The target was the hydrogenase maturation factor HypA from Aquifex aeolicus: MHEFSIVQSLLTLIEDYARENNAKSVTKVVVSIGVLSGVEPHLLEMAFNTFKEGTVAEKAELIMEIEKLKIKCMDCGKESEKEELNMLCPGCGSLNTQIISGQDMFLKSLELEVD

The starting binder was an antibody Fv: VH: EVQLVQSGAEVKKPGASVKVSCKASGYDFDDDFMHWVRQAPGQGLEWIGGIIPTFELPKYRRKFQGRVTMTADTSTSTVYMELSSLRSEDTAVYYCTRTSFRSPDYALDYWGQGTLVTVSS VL: DVQVTQSPSSLSASVGDRVTITCRSSQSLTGYGGRDYLSWYLHKPGKAPQLLIYGASNRASGVPDRFSGSGSGTDFTLTISSLQPEDFATYYCLQTKGAPRTFGQGTKVEIK

Co-folded model of the target and the binder:
């Protein structure tokens, strides 16, 4: 459900960037989707492709880059990409870890067509 | 069991409006995209638009923009399509149909029984 | 808008025949995870359309095994392996990758 709210916000942001850069159209939209973001890529894609029609992004391709969970162990200092979605350090087994990436969804880049 | 039950047939004059209802049952109404599709006599199926009921967020096919309004009442699990400035070519059977957001293919899996709208002078 | 074009517009076949209907899209219907946003419907006069195939190749619940879908990207096929008397109908493909949703023009299958 929140994917539709995200798409409305994303399209507003895209429109603002296009206007600020005098773009005639947006051709590519790249987003990063963290595995822990709660965003479903297939639903985000459907929402974007449905609601981009009639906007400056009408012909844009959506590129969704899935960002894996990365943690830093605060006991041993290792940074690890996690295939299992847990907070265990694979090097030393500590649970004293912090998320480095994979928690957020954000706009990475736009490709614009200017005049 | 998923069911979509539509309001009954309508006869209208050119220039009038028609409002067709579609009541959903048998599932959580807050996880779908409700569409309206019509078929005029001798013609194929034509998508008119749809609405995401939870946000009351509509999307209309361009040729209907300005003449169609879709609304939803989540408390009664009912969506409505109103088509104004009716013309004879709007004579058709109107279907409501849904896409479940739990299905990644977004097909139209359940259909209402259809509502015949006849526009004649 | 994404256009989908069916072929043929109509056909006549006998009970037991193999029937093939094609659907061609003006743009690729492939999306996230390799999914193809193409579905097939059966429509008889006086009845609501019925979903037959979703995701290009997946048979909907309750649909007989004689119906199958294939293809990807821009080219898709519905096959009825052994036509039955109840299969005379008009068949439609639908793209759901984007808005507007667009149907093919339909293929009328007449049984003789």
């Amino acid at each position: 459900m929140h994917e539709f709210s995200i798409v409305q916000s994303l399209l507003t942001l895209i429109e603002d960037y296009a206007r600020e850069n005098n773009a005639k159209s947006v051709t590519k939209v790249v987003v990063s989707i963290g595995v822990l973001s709660g965003v479903e890529p297939h639903l985000l894609e459907m929402a974007f492709n449905t609601f981009k029609e009639g906007t400056v992004a009408e012909k844009a391709e959506l590129i969704m880059e899935i960002e894996k969970l990365k943690i830093k162990c605060m006991d041993c200092g290792k940074e690890s990409e996690k295939e299992e979605l847990n907070m265990l350090c694979p090097g030393c087994g500590s649970l004293n870890t912090q998320i480095i990436s994979g928690q957020d969804m954000f706009l990475k880049s736009l490709e614009l067509e200017v005049d | 069991e998923v069911q979509l039950v539509q309001s009954g047939a309508e006869v209208k004059k050119p220039g009038a409006s028609v409002k067709v209802s579609c009541k959903a049952s048998g599932y959580d109404f807050d996880d779908d995209f409700m569409h309206w599709v019509r078929q005029a006599p001798g013609q194929g199926l034509e998508w008119i638009g749809g609405i995401i009921p939870t946000f009351e967020l509509p999307k209309y096919r361009r040729k209907f923009q300005g003449r169609v309004t879709m609304t939803a009442d989540t408390s009664t699990s009912t969506v409505y399509m109103e088509l104004s400035s009716l013309r004879s070519e709007d004579t058709a059977v109107y279907y409501c149909t849904r896409t479940s957001f739990r299905s990644p293919d977004y097909a139209l899996d359940y259909w209402g029984q259809g509502t015949l709208v006849t526009v004649s002078s | 808008d994404v256009q989908v074009t069916q072929s043929p517009s109509s056909l006549s076949a006998s009970v037991g025949d193999r029937v093939t209907i094609t659907c061609r899209s003006s743009q690729s219907l492939t999306g996230y995870g390799g999914r193809d946003y193409l579905s097939w419907y059966l429509h008889k006069p006086g009845k609501a359309p019925q979903l037959l195939i979703y995701g290009a190749s997946n048979r909907a619940s309750g649909v007989p095994d004689r119906f199958s879908g294939s293809g990807s990207g821009t080219d898709f096929t519905l096959t009825i392996s052994s036509l039955q008397p109840e299969d005379f109908a008009t068949y439609y493909c639908l793209q759901t990758k984007g808005a507007p949703r667009t149907f093919g023009q339909g293929t009328k299958v007449e049984i003789k």

The site was largely helical. It offered a hydrophobic surface formed by Met1, Phe4, Leu43, Met46 and Phe51, a second patch around Pro41, His42 and the strand residues Met64 and Ile66, and polar partners in Glu45, Thr50 and Glu53.

Binder residues carry the label VH or VL, and unlabelled residues belong to HypA. Numbering is sequential along each chain. All structures and binding changes were computed predictions, and none was measured. Each round edited the best design so far, the incumbent.

## Round 1

VL Tyr32Ser + Ala99Ser + Arg101Trp replaced a CDR-L1 ring lying against Pro41, His42, Met64 and Ile66, and two CDR-L3 residues touching Thr50. Incorporating these edits was predicted to reduce affinity sharply, so the starting design stayed.

VL Ser32 hydrogen-bonded to Glu45 but lost the ring's packing, and VL Trp101 traded the Thr50 hydrogen bond for contact with Met46. A new bond from VL Ser99 to Glu53 apparently could not compensate.

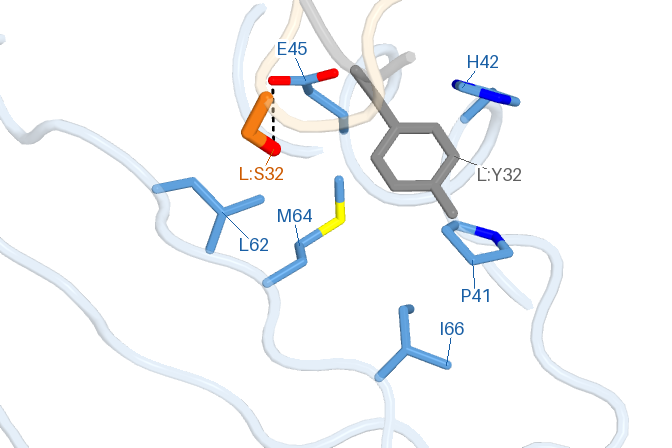
VL Tyr32Ser, with the old side chain gray, the new one orange, and target residues including Pro41, His42 and Met64 blue. The close-ups each come from a single predicted structure, whose polar contacts are dashed; the description keeps to bonds found in a majority of the models.

## Round 2

VH Leu57Met + Lys59His came with VL Tyr32Trp. Both CDR-H2 residues had touched Phe51, and the lysine formed a salt bridge with Glu53. The predicted consequence was weakened binding.

VH Met57 and VL Trp32 kept their predecessors' contacts, while VH His59 hydrogen-bonded to Glu53 without the salt bridge. Histidine is mostly neutral, so the missing charge was a plausible cost.

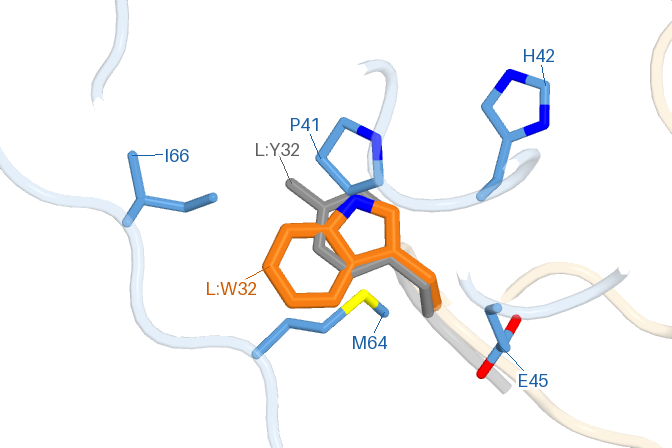
VL Tyr32Trp beside Pro41, His42, Met64 and Ile66.

## Round 3

VH Pro104Glu altered a CDR-H3 contact with His42, while VL Gly98Thr + Pro100Tyr changed residues that grazed Asn49 and Glu53. This binder was expected to bind far less avidly than the incumbent.

VH Glu104 still met His42 and VL Tyr100 bonded to Glu53, but the pose shifted. VH Lys59 lost its salt bridge, and VH Phe101 left Phe4 and Leu43. Replacing glycine and prolines may have reshaped the loops.

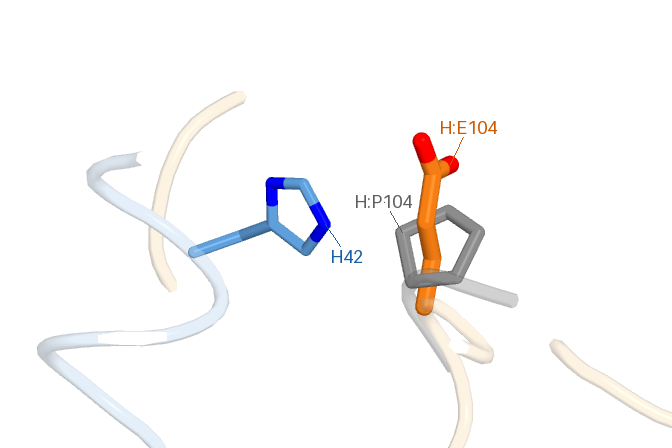
VH Pro104Glu beside His42.

## Round 4

VH Asp30Glu + Phe33Tyr accompanied VL Tyr32Ser. In CDR-H1, the aspartate had no stable partner and the phenylalanine rested on Thr50. Incorporating the set was predicted to lower affinity greatly.

The complex could not be modelled reliably, so contacts offered no explanation. Losing the VL Tyr32 ring, as in round 1, was one suspect.

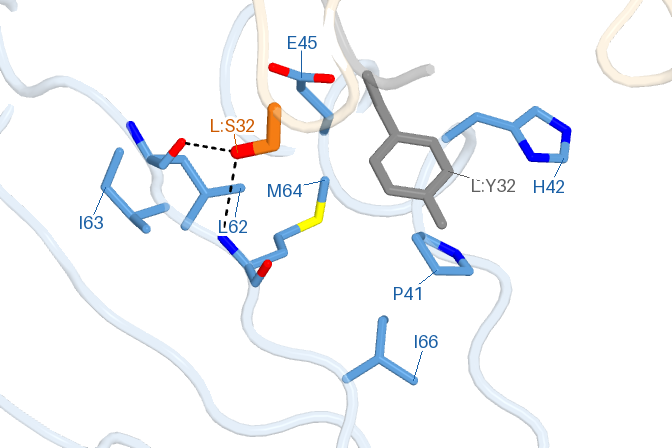
VL Tyr32Ser with Pro41, His42, Glu45, Met64 and Ile66.

## Round 5

VH Pro104Ser + Tyr106Gln joined VL Ala99Gln. The CDR-H3 tyrosine had lain against His42, Leu43 and Met46, hydrogen-bonding to the backbone of the first two. The computed consequence was much weaker binding.

VH Gln106 retained only Met46, and VH Ser104 lost His42. VL Gln99 reached Glu53 while VH Lys59 let go of it. Losses in both regions probably contributed.

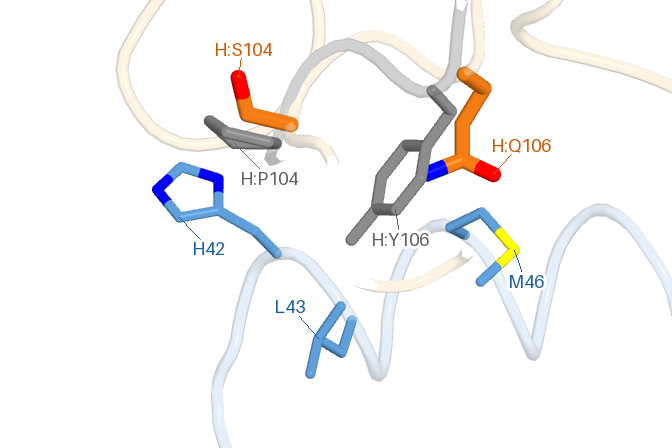
VH Pro104Ser + Tyr106Gln near His42, Leu43 and Met46.

## Round 6

VH Tyr106Gln returned with VL Lys97Leu + Ala99Ser, at positions that brushed Asn49 and touched Thr50, respectively. The resulting binder was expected to bind less avidly than the incumbent.

VL Leu97 remained peripheral and VL Ser99 bonded to Glu53. VH Gln106 again held only Met46, suggesting that a flexible amide could not replace a ring that both packed and positioned a hydroxyl.

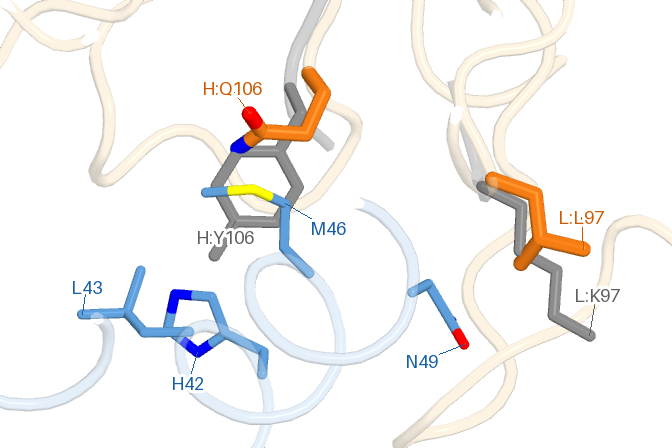
VH Tyr106Gln and VL Lys97Leu with His42, Leu43, Met46 and Asn49.

## Round 7

VH Asp31Tyr + Tyr106His came with VL Tyr37Leu. VH Asp31 had skimmed Met1, and VL Tyr37 had hydrogen-bonded to Glu45. Incorporating these edits was predicted to cut affinity severely.

No dependable pose emerged. Removing two hydrogen-bonding tyrosines from the same stretch of target helix might have been responsible.

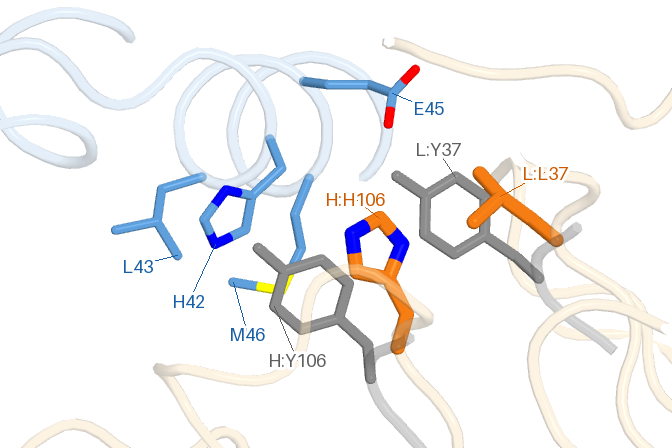
VH Tyr106His and VL Tyr37Leu with His42, Leu43, Glu45 and Met46.

## Round 8

VH Phe55Asp + Pro104Leu joined VL Gly33Glu. The CDR-H2 phenylalanine had covered Met1 and Phe4, the proline touched His42, and the CDR-L1 glycine had no lasting contact. The predicted consequence was strengthened binding, and all three edits entered the incumbent.

VH Asp55 hydrogen-bonded to the Met1 backbone. VL Glu33 lay against His42 and bonded to it, while VH Leu104 made no stable contact. Carboxylates are good hydrogen-bond acceptors, and the new bonds plausibly outweighed the lost packing, though no edit was isolated.

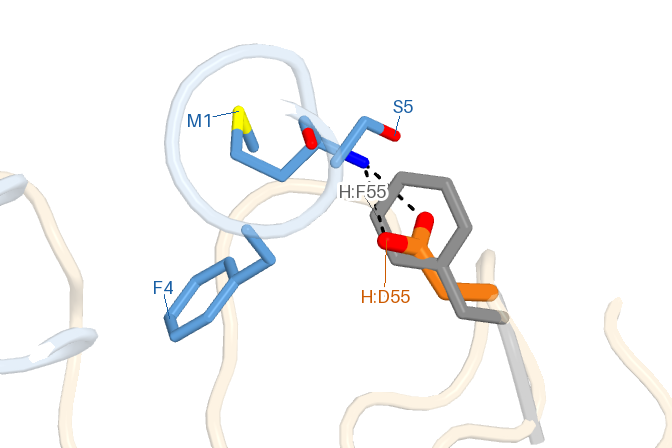
VH Phe55Asp near Met1, Phe4 and Ser5.

## Round 9

VH Asp30Ile + Phe33Tyr + Tyr106Met changed one noncontacting residue and two rings that both now touched Met46. This binder was expected to bind far less avidly than the new incumbent.

VH Ile30 stayed unengaged, VH Tyr33 kept only Thr50, and VH Met106 kept only Met46. Methionine cannot donate the tyrosine's hydrogen bonds, which likely mattered, as did VH Leu57 and VH Lys59 leaving Phe51.

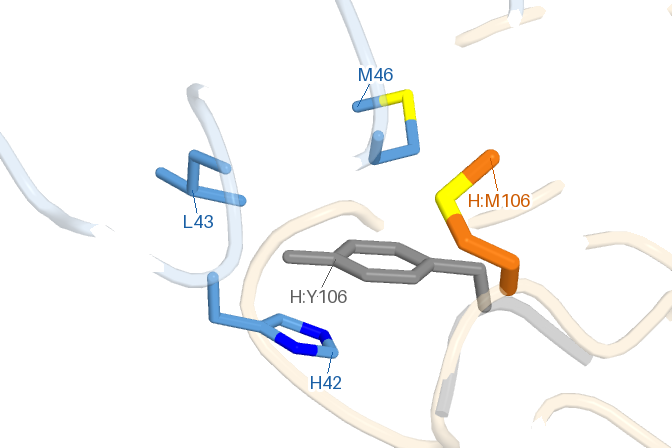
VH Tyr106Met beside His42, Leu43 and Met46.

## Round 10

VH Asp30Met, outside the interface, accompanied VL Tyr32Val + Arg101Trp, which replaced the ring over Pro41 and a hydrogen-bond donor to Thr50. Incorporating them was predicted to reduce affinity.

VL Val32 preserved the backbone bond to Glu45 but reached neither Pro41 nor Ile66. VL Trp101 only grazed Met46 and Thr50. Thinner packing and the lost Thr50 bond were likely causes.

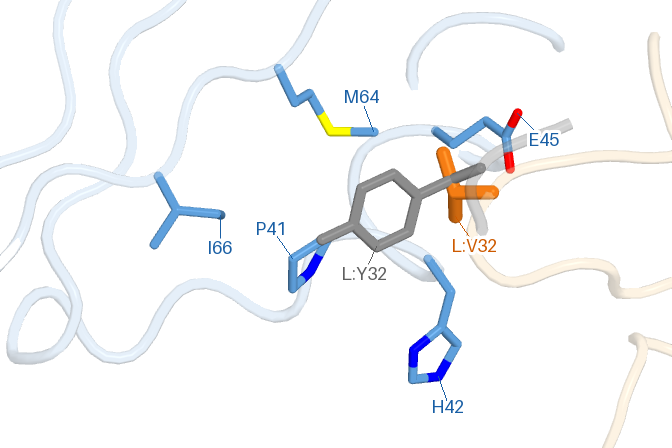
VL Tyr32Val with Pro41, His42, Glu45, Met64 and Ile66.

## Round 11

VH Lys59Asn + Phe101Tyr and VL Arg101His altered the Glu53 salt bridge, a CDR-H3 ring among Met1, Phe4, Leu43 and Met46, and the Thr50 bond. The modelled consequence was greatly weakened binding.

VH Asn59 lost Glu53, and VL His101 scarcely reached Thr50. VH Tyr101 bonded to His2 but left Met1 and Leu43, while VL Glu33 lost His42. The damage seemed spread across the interface.

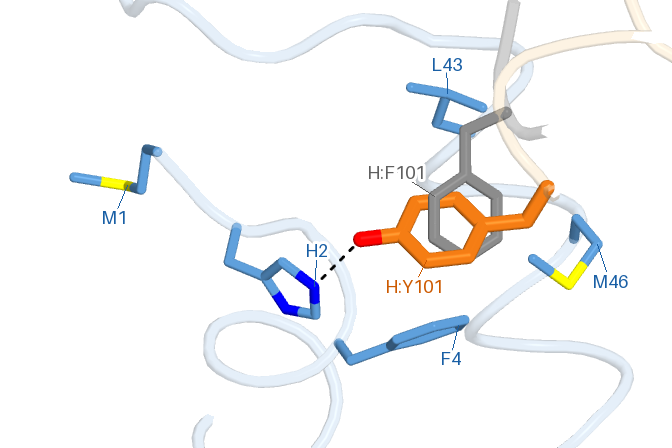
VH Phe101Tyr among Met1, His2, Phe4, Leu43 and Met46.

## Round 12

VH Leu57Ile + VL Arg35Leu changed a leucine touching Gln8 and Phe51 and a CDR-L1 arginine hydrogen-bonded to His42. This binder was expected to bind about as avidly as the incumbent, which was retained.

VH Ile57 moved onto Phe4, and VL Leu35 touched His42 without bonding. Fresh packing elsewhere, including VL Tyr37 against Glu45, may have offset the lost hydrogen bonds around His42.

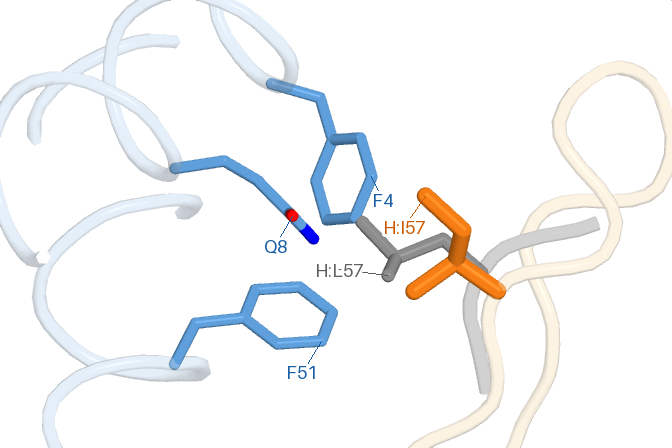
VH Leu57Ile near Phe4, Gln8 and Phe51.

## Round 13

VH Tyr106Gly + VL Tyr32Pro replaced the rings over Leu43 and Met46 and over the Pro41 patch. Incorporating the pair was predicted to reduce affinity steeply.

The binder could not be placed with confidence. Glycine offers no side chain and proline has no backbone NH, so packing, hydrogen bonding and loop shape could all have suffered.

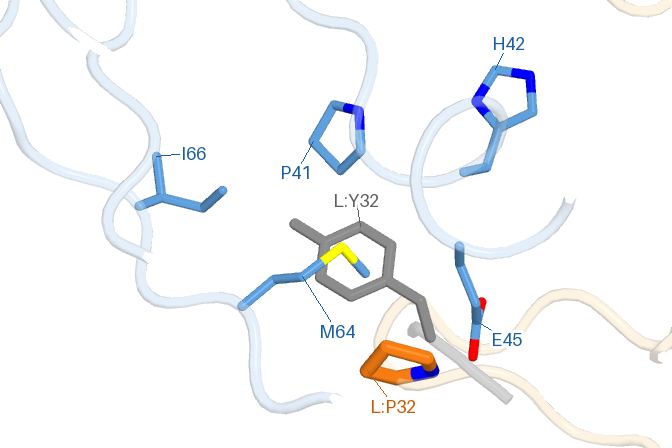
VL Tyr32Pro with Pro41, His42, Glu45, Met64 and Ile66.

## Round 14

VH Asp30Glu came with VL Glu33Tyr + Lys97Leu. Of the old residues, only VL Glu33 had a firm partner, His42. The predicted consequence was weaker binding.

VL Tyr33 lay against Pro41 and His42 but hydrogen-bonded to Glu40 instead, and the other edits added no contacts. Neighbouring VL Tyr32 lost His42, perhaps crowded by the extra ring.

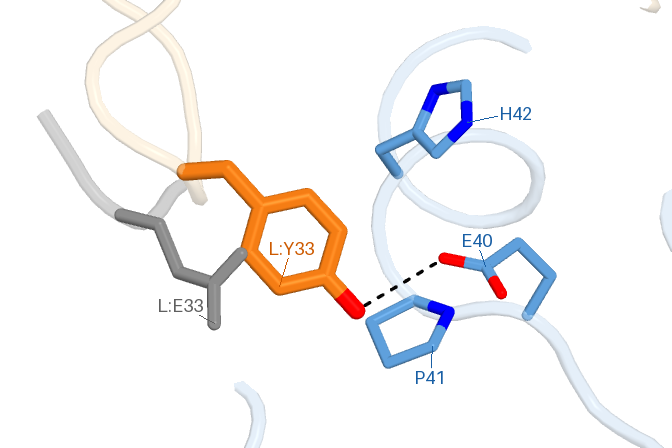
VL Glu33Tyr beside Glu40, Pro41 and His42.

## Round 15

VH Phe101Leu + Ser103Asn changed the CDR-H3 ring on the hydrophobic surface and a serine with no regular partner. This binder was expected to bind more avidly than the incumbent, and replaced it.

VH Leu101 kept Met1, Phe4 and Leu43 but dropped Met46, and VH Asn103 remained unengaged. The contacts did not explain the gain, although an easier fit or altered loop shape was possible.

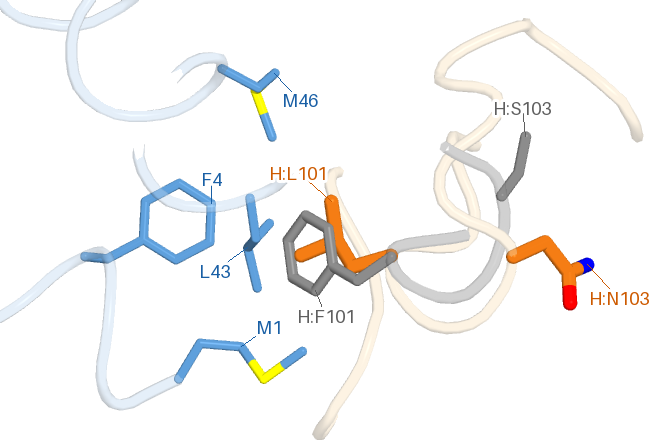
VH Phe101Leu + Ser103Asn with Met1, Phe4, Leu43 and Met46.

## Round 16

VH Asp55Phe + Tyr106Gln replaced residues bonded to the backbone of Met1, His42 and Leu43, and VL Gly98Leu enlarged a position near Asn49. Incorporating these edits was predicted to lower affinity.

VH Phe55 touched Met1, VH Gln106 touched Met46, and VL Leu98 reached Asn49. That packing apparently did not repay the lost backbone hydrogen bonds.

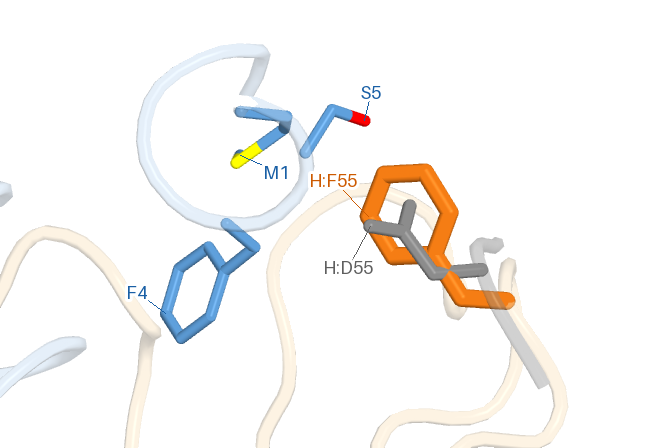
VH Asp55Phe near Met1, Phe4 and Ser5.

## Round 17

VH Leu57Met + Lys59Val and VL Tyr32Trp revisited the contacts with Phe51, Glu53 and the Pro41 patch. The computed consequence was weakened binding.

As in round 2, methionine and tryptophan preserved their positions' contacts. VH Val59 kept Thr50 and Phe51 but lost Glu53, again implicating the charge, though hydrogen bonds to Met1 and His42 also disappeared.

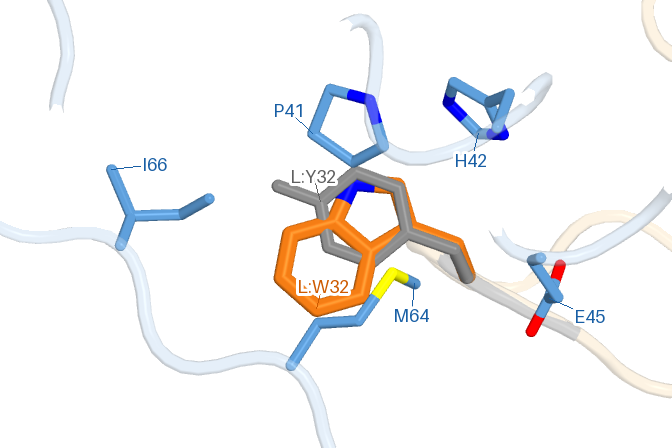
VL Tyr32Trp among Pro41, His42, Glu45, Met64 and Ile66.

## Round 18

VH Asp105Glu joined VL Arg35Lys + Lys97Tyr. The aspartate had no stable contact, the arginine bonded to His42, and the lysine brushed Asn49. This binder was expected to bind slightly more avidly than the incumbent, and its edits were kept.

VL Tyr97 settled against Asn49, VL Lys35 only skimmed His42, and VH Glu105 stayed unengaged. The ring's broader surface may have narrowly outweighed the lost bond.

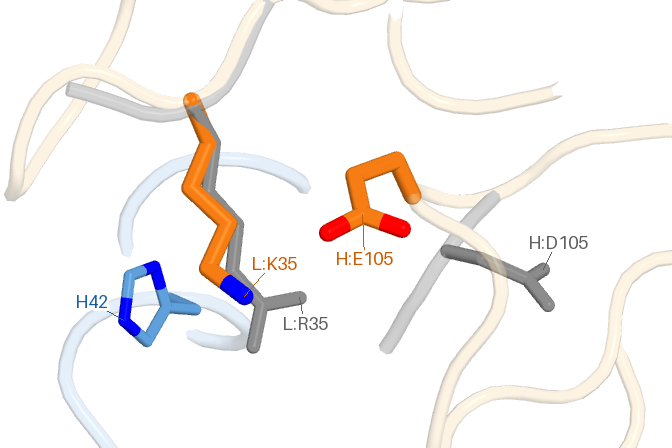
VL Arg35Lys and VH Asp105Glu with His42.

## The final design

The best design combined the edits of rounds 8, 15 and 18: VH: EVQLVQSGAEVKKPGASVKVSCKASGYDFDDDFMHWVRQAPGQGLEWIGGIIPTDELPKYRRKFQGRVTMTADTSTSTVYMELSSLRSEDTAVYYCTRTSLRNLEYALDYWGQGTLVTVSS VL: DVQVTQSPSSLSASVGDRVTITCRSSQSLTGYEGKDYLSWYLHKPGKAPQLLIYGASNRASGVPDRFSGSGSGTDFTLTISSLQPEDFATYYCLQTYGAPRTFGQGTKVEIK

Its interface was modelled confidently, and it was predicted to bind far better than the start.

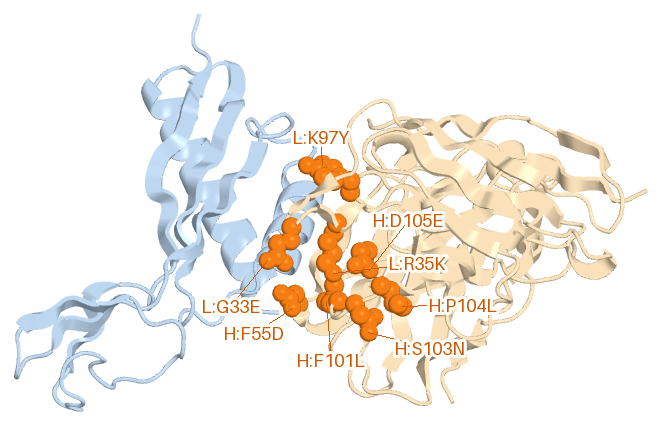
The whole final complex, with HypA pale blue, the binder pale orange, and side chains that differ from the start as orange spheres.

## What HypA wanted

The predictions favored tyrosine at VH 106, packing on His42, Leu43 and Met46 while bonding to the helix backbone, and tyrosine at VL 32, spanning Pro41, His42, Met64 and Ile66. They also favored positively charged VH Lys59 against Glu53 and VL Arg101 as a donor to Thr50. Every set that replaced one of these fared worse, although grouped edits left individual contributions uncertain.

Around that core, the preferred design placed leucine at VH 101 on Met1, Phe4 and Leu43, phenylalanine at VH 33 on Met46 and Thr50, and an aliphatic residue at VH 57. Carboxylates at VH 55 and VL 33 suited the Met1 backbone and His42, while VL 35 tolerated change.

The predictions argued against shrinking the two core tyrosines, removing the charge at VH 59, or replacing several loop prolines at once. New contacts nearby did not make up for losing a core one.